# An antibody Fv against an HMA domain-containing protein

The target was an HMA domain-containing protein from Pseudomonadota: MPRSHPMQTFNVQGMSCGHCVKAITQAVQARDPAADVQIDLGAKTVRVQSSLPADALSEVIREEGYEVIPA

The starting Fv, numbered sequentially along each chain, was: VH: EVQLVESGGGLVQPGGSLRLSCVASGLTDDALAESWVRQAPGKGLEWVSAISVFNGGTYYSDSVKGRFTISRDSSMNTLYLQMDSLRVEDTAVYFCARRPWIYTGDTIRIGRHLEYWGQGTLVTVSS VL: QSVVTQPPSVSAAPGQKVTISCSGGSFGDDRDYVSWYQQLPGTAPKLLIYDNSNRPSGIPDRFSGSKSGTSATLDITGLQTGDEADYYCGTKDPRTVAFVFGGGTKLTVL

Structure prediction before any mutation:
């Protein structure tokens, strides 16, 4: 019985354009199609509500070529 | 501007089949998921099916699962709904719809709502 | 089975205000978002409000939305005869890709 998943926040370096935003969202949603992904270019954050655990999400973001900074 | 045009509706007997098409134009490379929504005569809106444009995953309401198949041809920007084993209760106007990308300041996300709608195609299932 | 409830009809005279309610168990979280759709007779639904209270470009400010607890409302002020339509609230299921609509409200402008 699912409940709302916690919002997870990642500090991500190298996000500079709308192309990178869509690639991150696409990669997360390829793993979890129901995921909610919000990217803030100014704050350099990726916020994700997903059934995936934090290390899986970090790895997805890194696989797209970005550095995920520990909080 | 995103524009969606449905076609393929018509009159069919119970147990028959139809294939609906939805052709998209405009900024279609921004679409994240594509959905079919139907409306029976005098009734409300009912979500029917969706396909993820990123992984090809398909999703169905319980009312159509096992009878309808959603698919997409990205080279033609076309969404399909193959409807098999049609029943009288499948009589409805069928719309295709899309969620938008939302850009608010530096924030970018997928909308939680259906912003783009086609005008619908009528499917009538009757003896 | 998500149930989203709307009154079946509302009515008011031109120039007046109406409020259309939308309620259900799925609205109990800060991350539960409601959108509103206008459907004129014989036409496709048109987005009026998204994320509880945001108006897309081209929607006049006499349409406004809000959400509190398990309830959302659409307010229409300065009613015009052209506002006579069916109105639906909707929300994305937080557990799936499915979308859930309210049963719809018929607005009559007398």
């Amino acid at each position: 019985m699912p409940r709302s998943h916690p919002m997870q926040t990642f500090n991500v370096q190298g996000m500079s354009c709308g192309h990178c935003v869509k690639a991150i969202t696409q990669a997360v949603q390829a793993r979890d199609p129901a995921a909610d992904v919000q990217i803030d270019l100014g704050a350099k954050t990726v916020r994700v509500q997903s059934s995936l655990p934090a290390d899986a999400l970090s790895e997805v973001i890194r696989e797209e070529g970005y550095e995920v900074i520990p909080a | 501007e995103v524009q969606l045009v449905e076609s393929g509706g018509g009159l069919v007997q119970p147990g028959g089949s139809l294939r609906l098409s939805c052709v998209a134009s405009g900024l279609t490379d921004d679409a994240l998921a594509e959905s079919w929504v139907r409306q029976a005569p005098g009734k409300g809106l009912e979500w029917v099916s969706a396909i993820s444009v990123f992984n090809g995953g398909t999703y169905y309401s319980d009312s159509v699962k096992g009878r309808f198949t959603i698919s997409r041809d990205s080279s033609m920007n076309t969404l399909y709904l193959q409807m098999d084993s049609l029943r009288v209760e499948d009589t409805a106007v069928y719309f295709c719809a899309r969620r938008p990308w939302i850009y608010t300041g530096d924030t970018i996300r997928i909308g939680r709502h259906l912003e783009y709608w086609g005008q619908g195609t009528l499917v009538t299932v009757s003896s | 089975q998500s149930v989203v409830t709307q009154p079946p009809s509302v009515s008011a005279a031109p120039g007046q205000k109406v409020t259309i309610s939308c309620s259900g168990g799925s609205f109990g979280d800060d991350r539960d978002y409601v959108s509103w759709y206008q459907q004129l007779p014989g036409t496709a639904p048109k987005l009026l409000i998204y994320d509880n209270s945001n108006r897309p470009s081209g929607i006049p400010d006499r349409f406004s939305g809000s959400k509190s607890g398990t309830s959302a409302t659409l307010d229409i002020t300065g009613l015009q005869t052209g506002d006579e339509a069916d109105y639906y609230c909707g929300t994305k299921d937080p557990r799936t890709v499915a979308f859930v609509f309210g049963g719809g409200t018929k607005l009559t402008v007398l």

All structures and binding outcomes here were computed predictions, not measurements.

## The CDR loops around the target

The predicted binding call for VH Phe54→Leu was a loss. This CDR-H2 phenylalanine had rested against Gln26 in a target helix, and the leucine mutant could not be placed reliably. Perhaps the starting interface depended on the ring's broad surface.

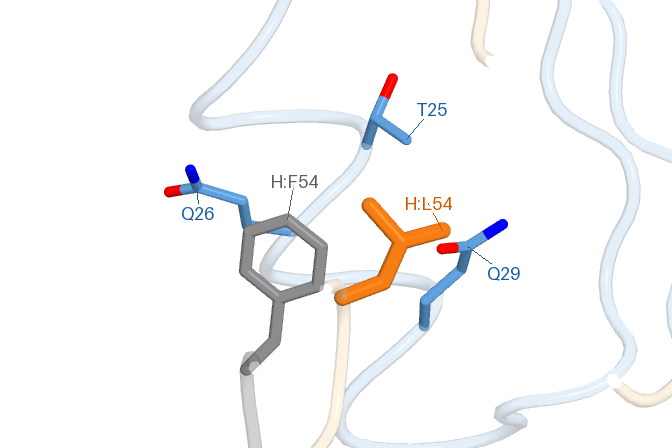
VH Phe54→Leu laid onto the earlier pose, with the old side chain gray, the new one orange, and target Thr25, Gln26 and Gln29 blue. Dashes in these pictures mark polar contacts in a single prediction; only those that persist from model to model count as bonds in the text.

The expected effect of VL Lys92→Arg was weaker binding. The CDR-L3 lysine had only grazed target Ala34. Arginine kept the positive charge but gave no dependable pose, which so faint a contact did not explain.

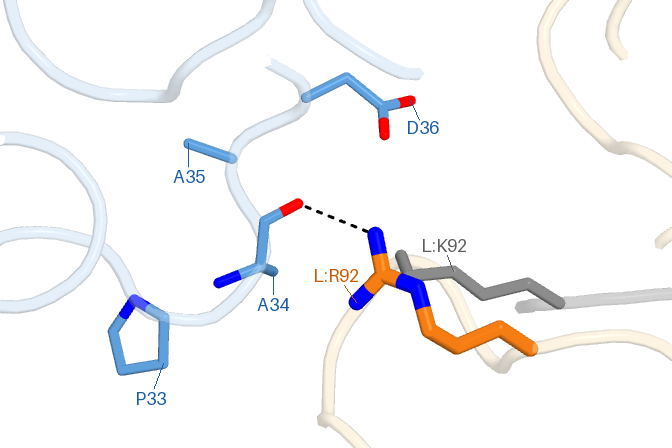
VL Lys92→Arg beside target Pro33, Ala34, Ala35 and Asp36.

Scoring the model of VH Trp101→Phe suggested poorer binding. In CDR-H3, tryptophan had covered target Lys22 and Thr25, whereas phenylalanine left the docking uncertain. The smaller ring may have covered too little of that helix.

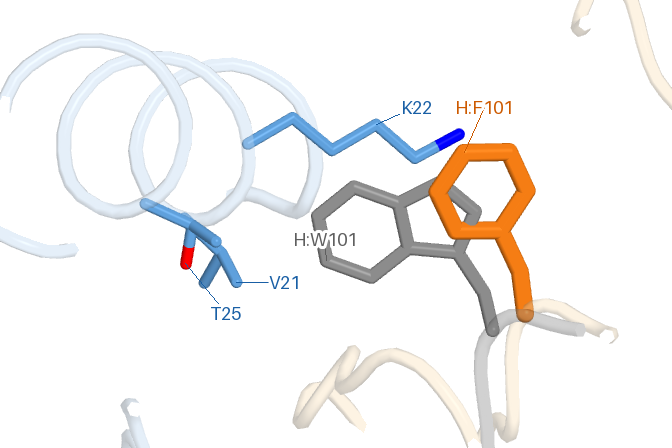
VH Trp101→Phe laid onto the earlier pose, with target Val21, Lys22 and Thr25.

The computed call for VL Arg95→Ser was a loss. This CDR-L3 arginine had brushed target Pro2 and Ala34, and the serine mutant found no clear binding position. Serine gave up both reach and charge, but the contacts did not show whether either mattered.

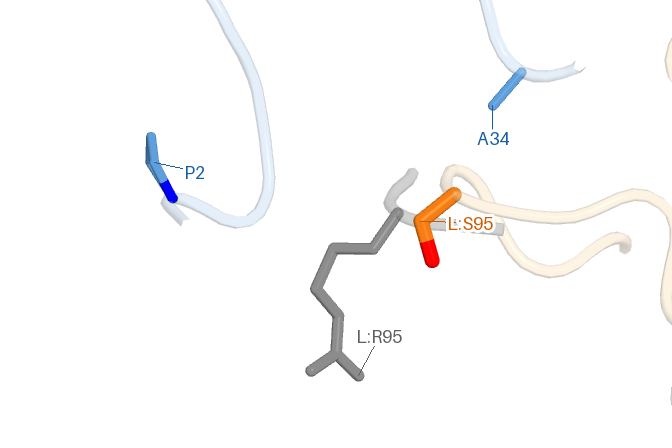
VL Arg95→Ser near target Pro2 and Ala34.

VH Asp30→His was predicted to weaken binding. The CDR-H1 aspartate had no consistent target partner, and histidine yielded no trustworthy pose. Losing a negative charge near target Lys22 was one possible cause.

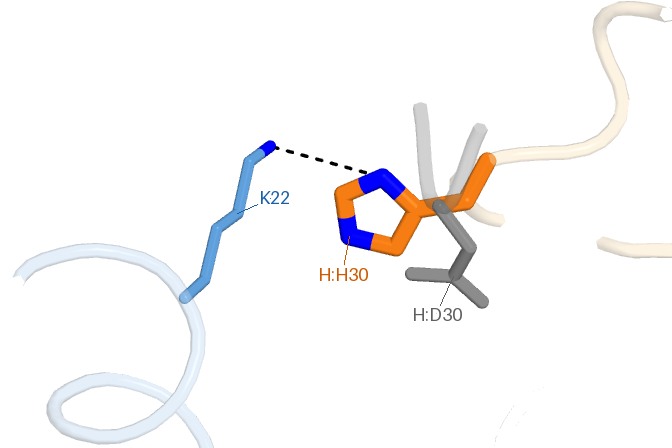
VH Asp30→His with target Lys22.

Modelling VL Asp32→Thr suggested poorer binding. This CDR-L1 aspartate also lacked a lasting target contact, and the threonine mutant's placement was unresolved, so the contacts offered no explanation.

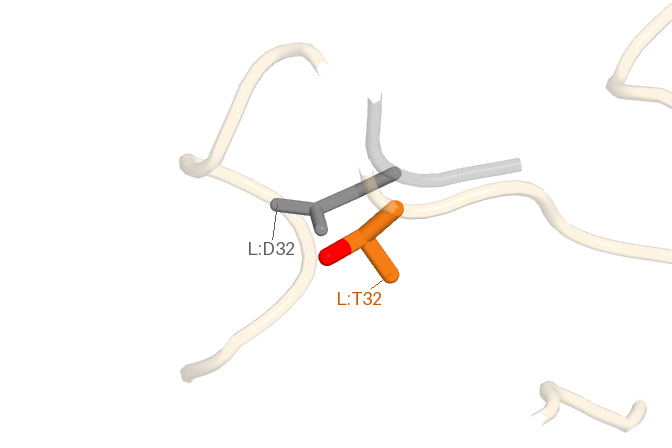
VL Asp32→Thr, with no target residue close enough to draw.

## CDR-H3 along the target strand

The predicted call for VH Arg109→Lys was a loss. Arginine had lain against target Gln38, while lysine produced no reliable complex. Since both are positive, arginine's flat guanidinium group may have mattered more than charge alone.

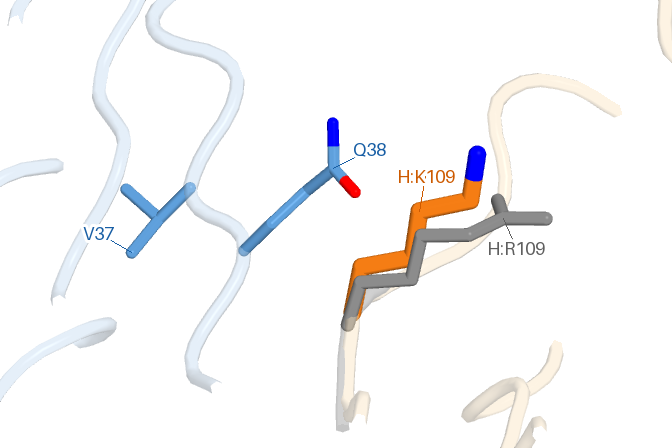
VH Arg109→Lys beside target Val37 and Gln38.

The expected effect of VH Ile110→Thr was much stronger binding, and this mutant became the running best. Isoleucine had leaned on target Thr25. Threonine instead hydrogen-bonded to target Asp36 and to the backbone of target Val37, and its own backbone also paired with Val37. A small side chain with a hydroxyl apparently suited this polar strand edge, extending the backbone pairing that VH Ile108 and Asp106 made with target Ile39 and Leu41.

Nearby, VH Arg99 gained a salt bridge to target Asp36, while VH Arg112 settled against that residue and hydrogen-bonded to target Gln49. In exchange, VH Asn55 let go of target Ala30, and VH Asp106 lost its packing against target Leu41.

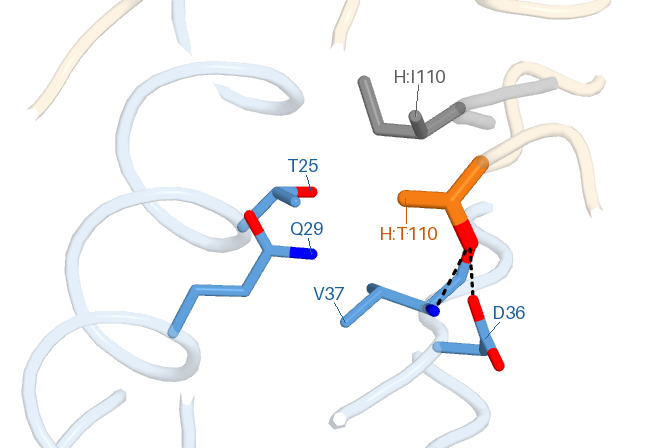
VH Ile110→Thr with target Thr25, Gln29, Asp36 and Val37.

Scoring the model of VH Thr110→His suggested far poorer binding than the running best. Threonine's hydrogen bonds to target Asp36 and Val37 gave way to an uncertain pose. Histidine can also hydrogen-bond, so its ring was probably the wrong size or shape for the site.

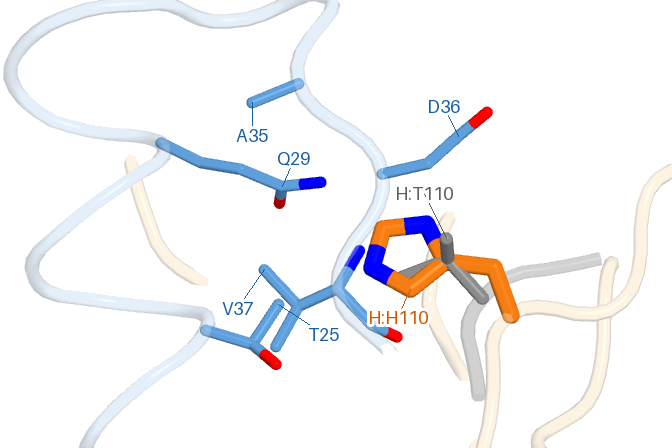
VH Thr110→His with target Thr25, Gln29, Ala35, Asp36 and Val37.

## The target's helix, N-terminus and strand edge

The computed binding call for VH Phe54→Ser was essentially no change, so Phe54 stayed. In the running best, the ring touched target Lys22 and Gln26. Serine kept only Gln26, while VL Arg95 gained a hydrogen bond to target His5. With VH Thr110 in place, the ring seemed dispensable.

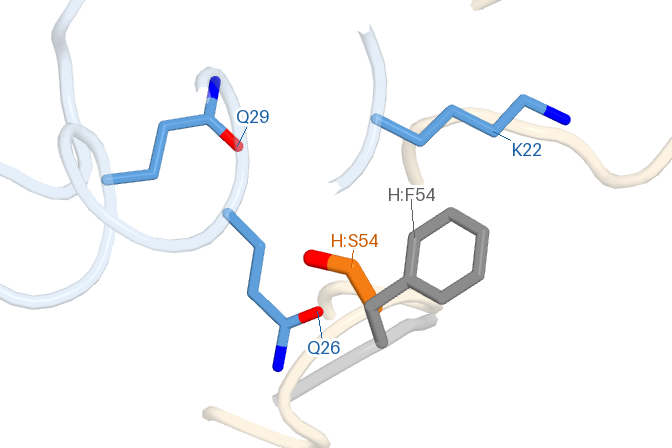
VH Phe54→Ser near target Lys22, Gln26 and Gln29.

VL Asp32→Tyr was expected to weaken binding. In the running best, the aspartate hydrogen-bonded to target Ser4, but tyrosine held no stable contact. The salt bridge from VL Asp29 to target Arg3 and the hydrogen bond from VH Arg112 to target Gln49 also disappeared. New packing by VL Arg31 and VH Thr110 apparently did not compensate.

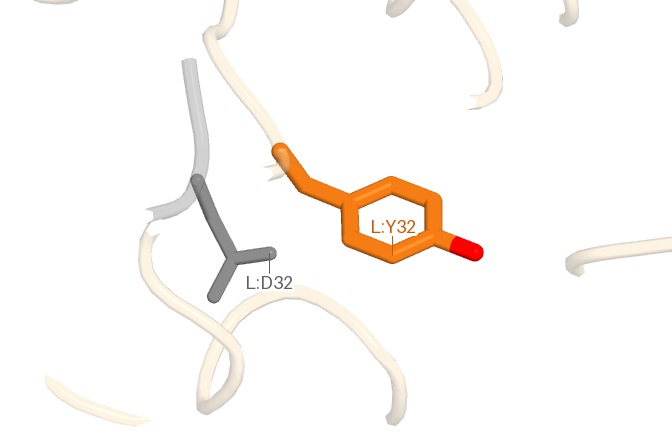
VL Asp32→Tyr, with the old binder laid onto the new pose and no target residue close enough to draw.

Modelling VH Thr110→Trp suggested far poorer binding. Where threonine had bonded to target Asp36 and Val37, tryptophan gave no credible docking. Its bulky indole likely kept CDR-H3 from lying close to the strand.

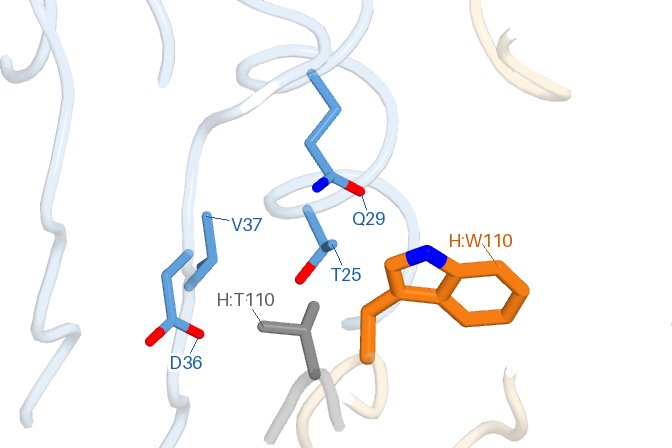
VH Thr110→Trp with target Thr25, Gln29, Asp36 and Val37.

The predicted call for VL Val100→Thr was a loss. The CDR-L3 valine had nestled against target Met1. Threonine lost that contact, as did VL Thr91. The two side chains are similar in shape, so trading a methyl for a hydroxyl probably spoiled a small hydrophobic seat for the methionine.

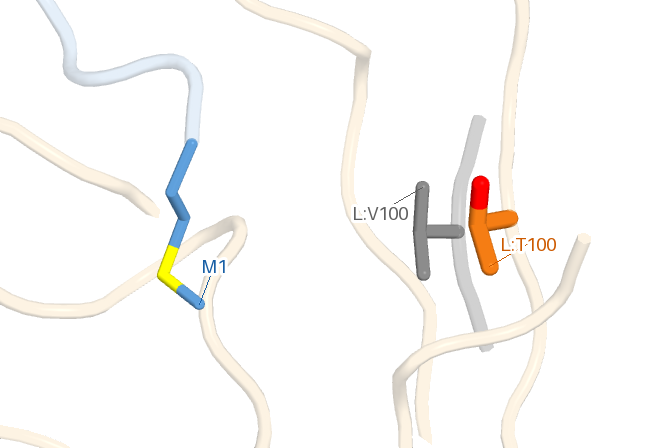
VL Val100→Thr beside target Met1.

The expected effect of VH Thr110→Phe was much weaker binding. The ring only skimmed target Thr25, Gln29 and Val37, with none of threonine's hydrogen bonds. VH Arg99 lost its salt bridge to target Asp36, VH Ile108 left target Val21, and VH Arg112 lost target Gln49. CDR-H2 gained contacts with target Gln29, Ala30 and Pro33, but these seemed a poor substitute for the hold on the strand.

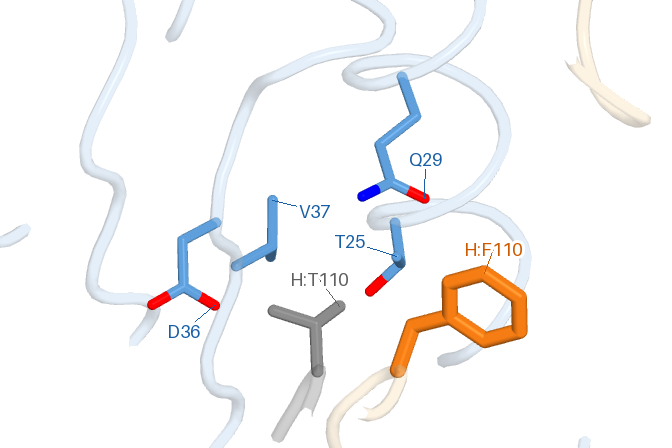
VH Thr110→Phe with target Thr25, Gln29, Asp36 and Val37.

Scoring the model of VH Leu32→Ile suggested about the same binding, and the replacement was not kept. Both isomers made only glancing contact with target Gln29, consistent with a peripheral role for this CDR-H1 position. New contacts from VH Trp101 to target Val21 and from VL Ser26 to target Met1 brought no clear benefit.

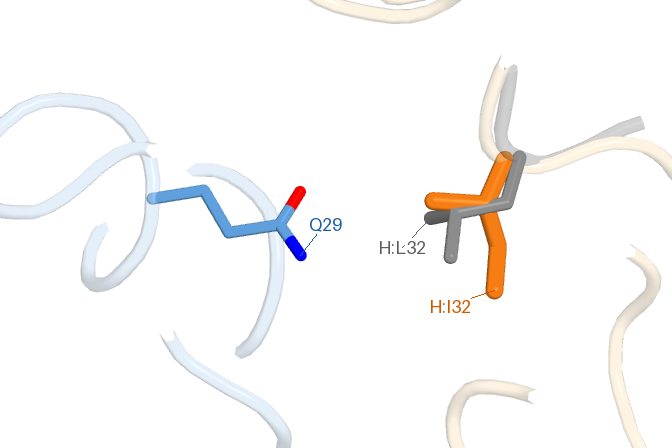
VH Leu32→Ile near target Gln29.

The computed call for VL Asp32→His was a large loss. Like tyrosine, histidine gave up the hydrogen bond to target Ser4, and the links from VL Asp29 to target Arg3 and from VH Arg112 to target Gln49 went too. All three replacements here removed a negative charge, which may have helped organize CDR-L1 beside VL Arg31. The contacts did not explain why histidine fared so badly.

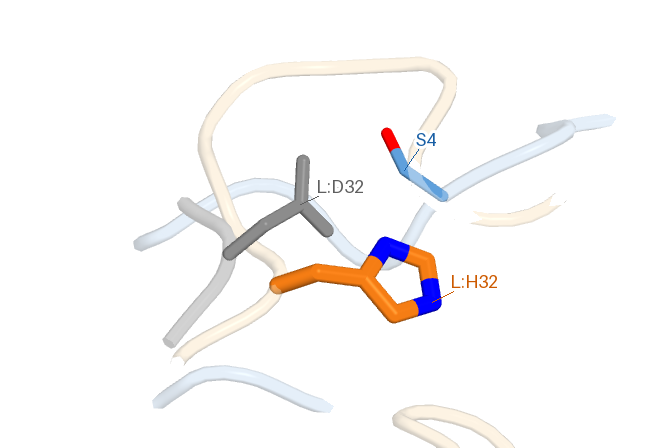
VL Asp32→His with target Ser4.

VH Phe54→Leu, now made alongside Thr110, was predicted to strengthen binding and became the running best. Phenylalanine had contacted target Lys22 and Gln26. Leucine fitted against target Thr25 and Gln26, and its backbone hydrogen-bonded to Gln26. VH Trp101 also reached target Val21, and VH Thr110 added packing against target Val37.

The same replacement had been a predicted loss in the starting design. Plausibly, once Thr110 anchored CDR-H3, the branched side chain could settle against the helix in a way that it previously could not.

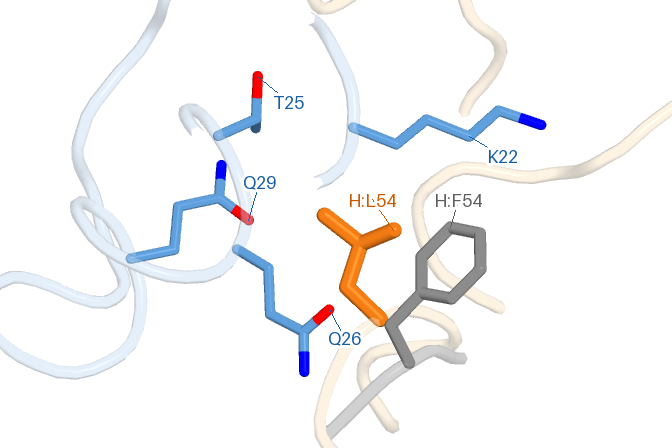
VH Phe54→Leu with target Lys22, Thr25, Gln26 and Gln29.

## What the predictions favored at this interface

The best design overall carried VH Phe54→Leu/Ile110→Thr. Its interface was modelled with confidence, and its predicted binding was far better than that of the starting Fv.

Its sequence was: VH: EVQLVESGGGLVQPGGSLRLSCVASGLTDDALAESWVRQAPGKGLEWVSAISVLNGGTYYSDSVKGRFTISRDSSMNTLYLQMDSLRVEDTAVYFCARRPWIYTGDTIRTGRHLEYWGQGTLVTVSS VL: QSVVTQPPSVSAAPGQKVTISCSGGSFGDDRDYVSWYQQLPGTAPKLLIYDNSNRPSGIPDRFSGSKSGTSATLDITGLQTGDEADYYCGTKDPRTVAFVFGGGTKLTVL

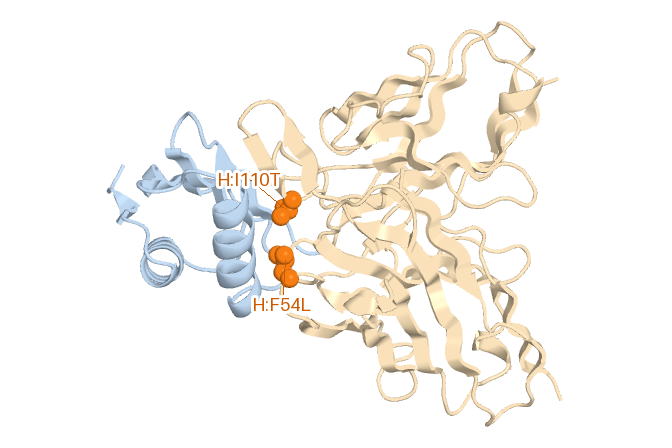
The whole final complex, with the target pale blue, the binder pale orange and the side chains that differ from the start as orange spheres.

Above all, the predictions favored CDR-H3 pairing its backbone with target Val37, Ile39 and Leu41, with a small, hydroxyl-bearing threonine at VH 110. Isoleucine and the rings of histidine, phenylalanine and tryptophan all fared far worse there. Target Asp36 drew positive partners in VH Arg99, VH Arg112 and VL Lys92.

On the helix, the models favored a large aromatic at VH 101 over target Val21, Lys22 and Thr25, and an aspartate at VH 30, which ended in a salt bridge with Lys22. Leucine was preferred at VH 54, but only in the design with Thr110. At the target's N-terminus, they favored a hydrophobic valine at VL 100 for Met1 and an aspartate at VL 32 for Ser4.

The changes to avoid, by these predictions, were bulk at VH 110, polarity at VL 100 and loss of the acid at VL 32. Shortening VL Arg95 to serine and swapping lysine and arginine at VL 92 or VH 109 were also disfavored, though those were tried only in the starting design.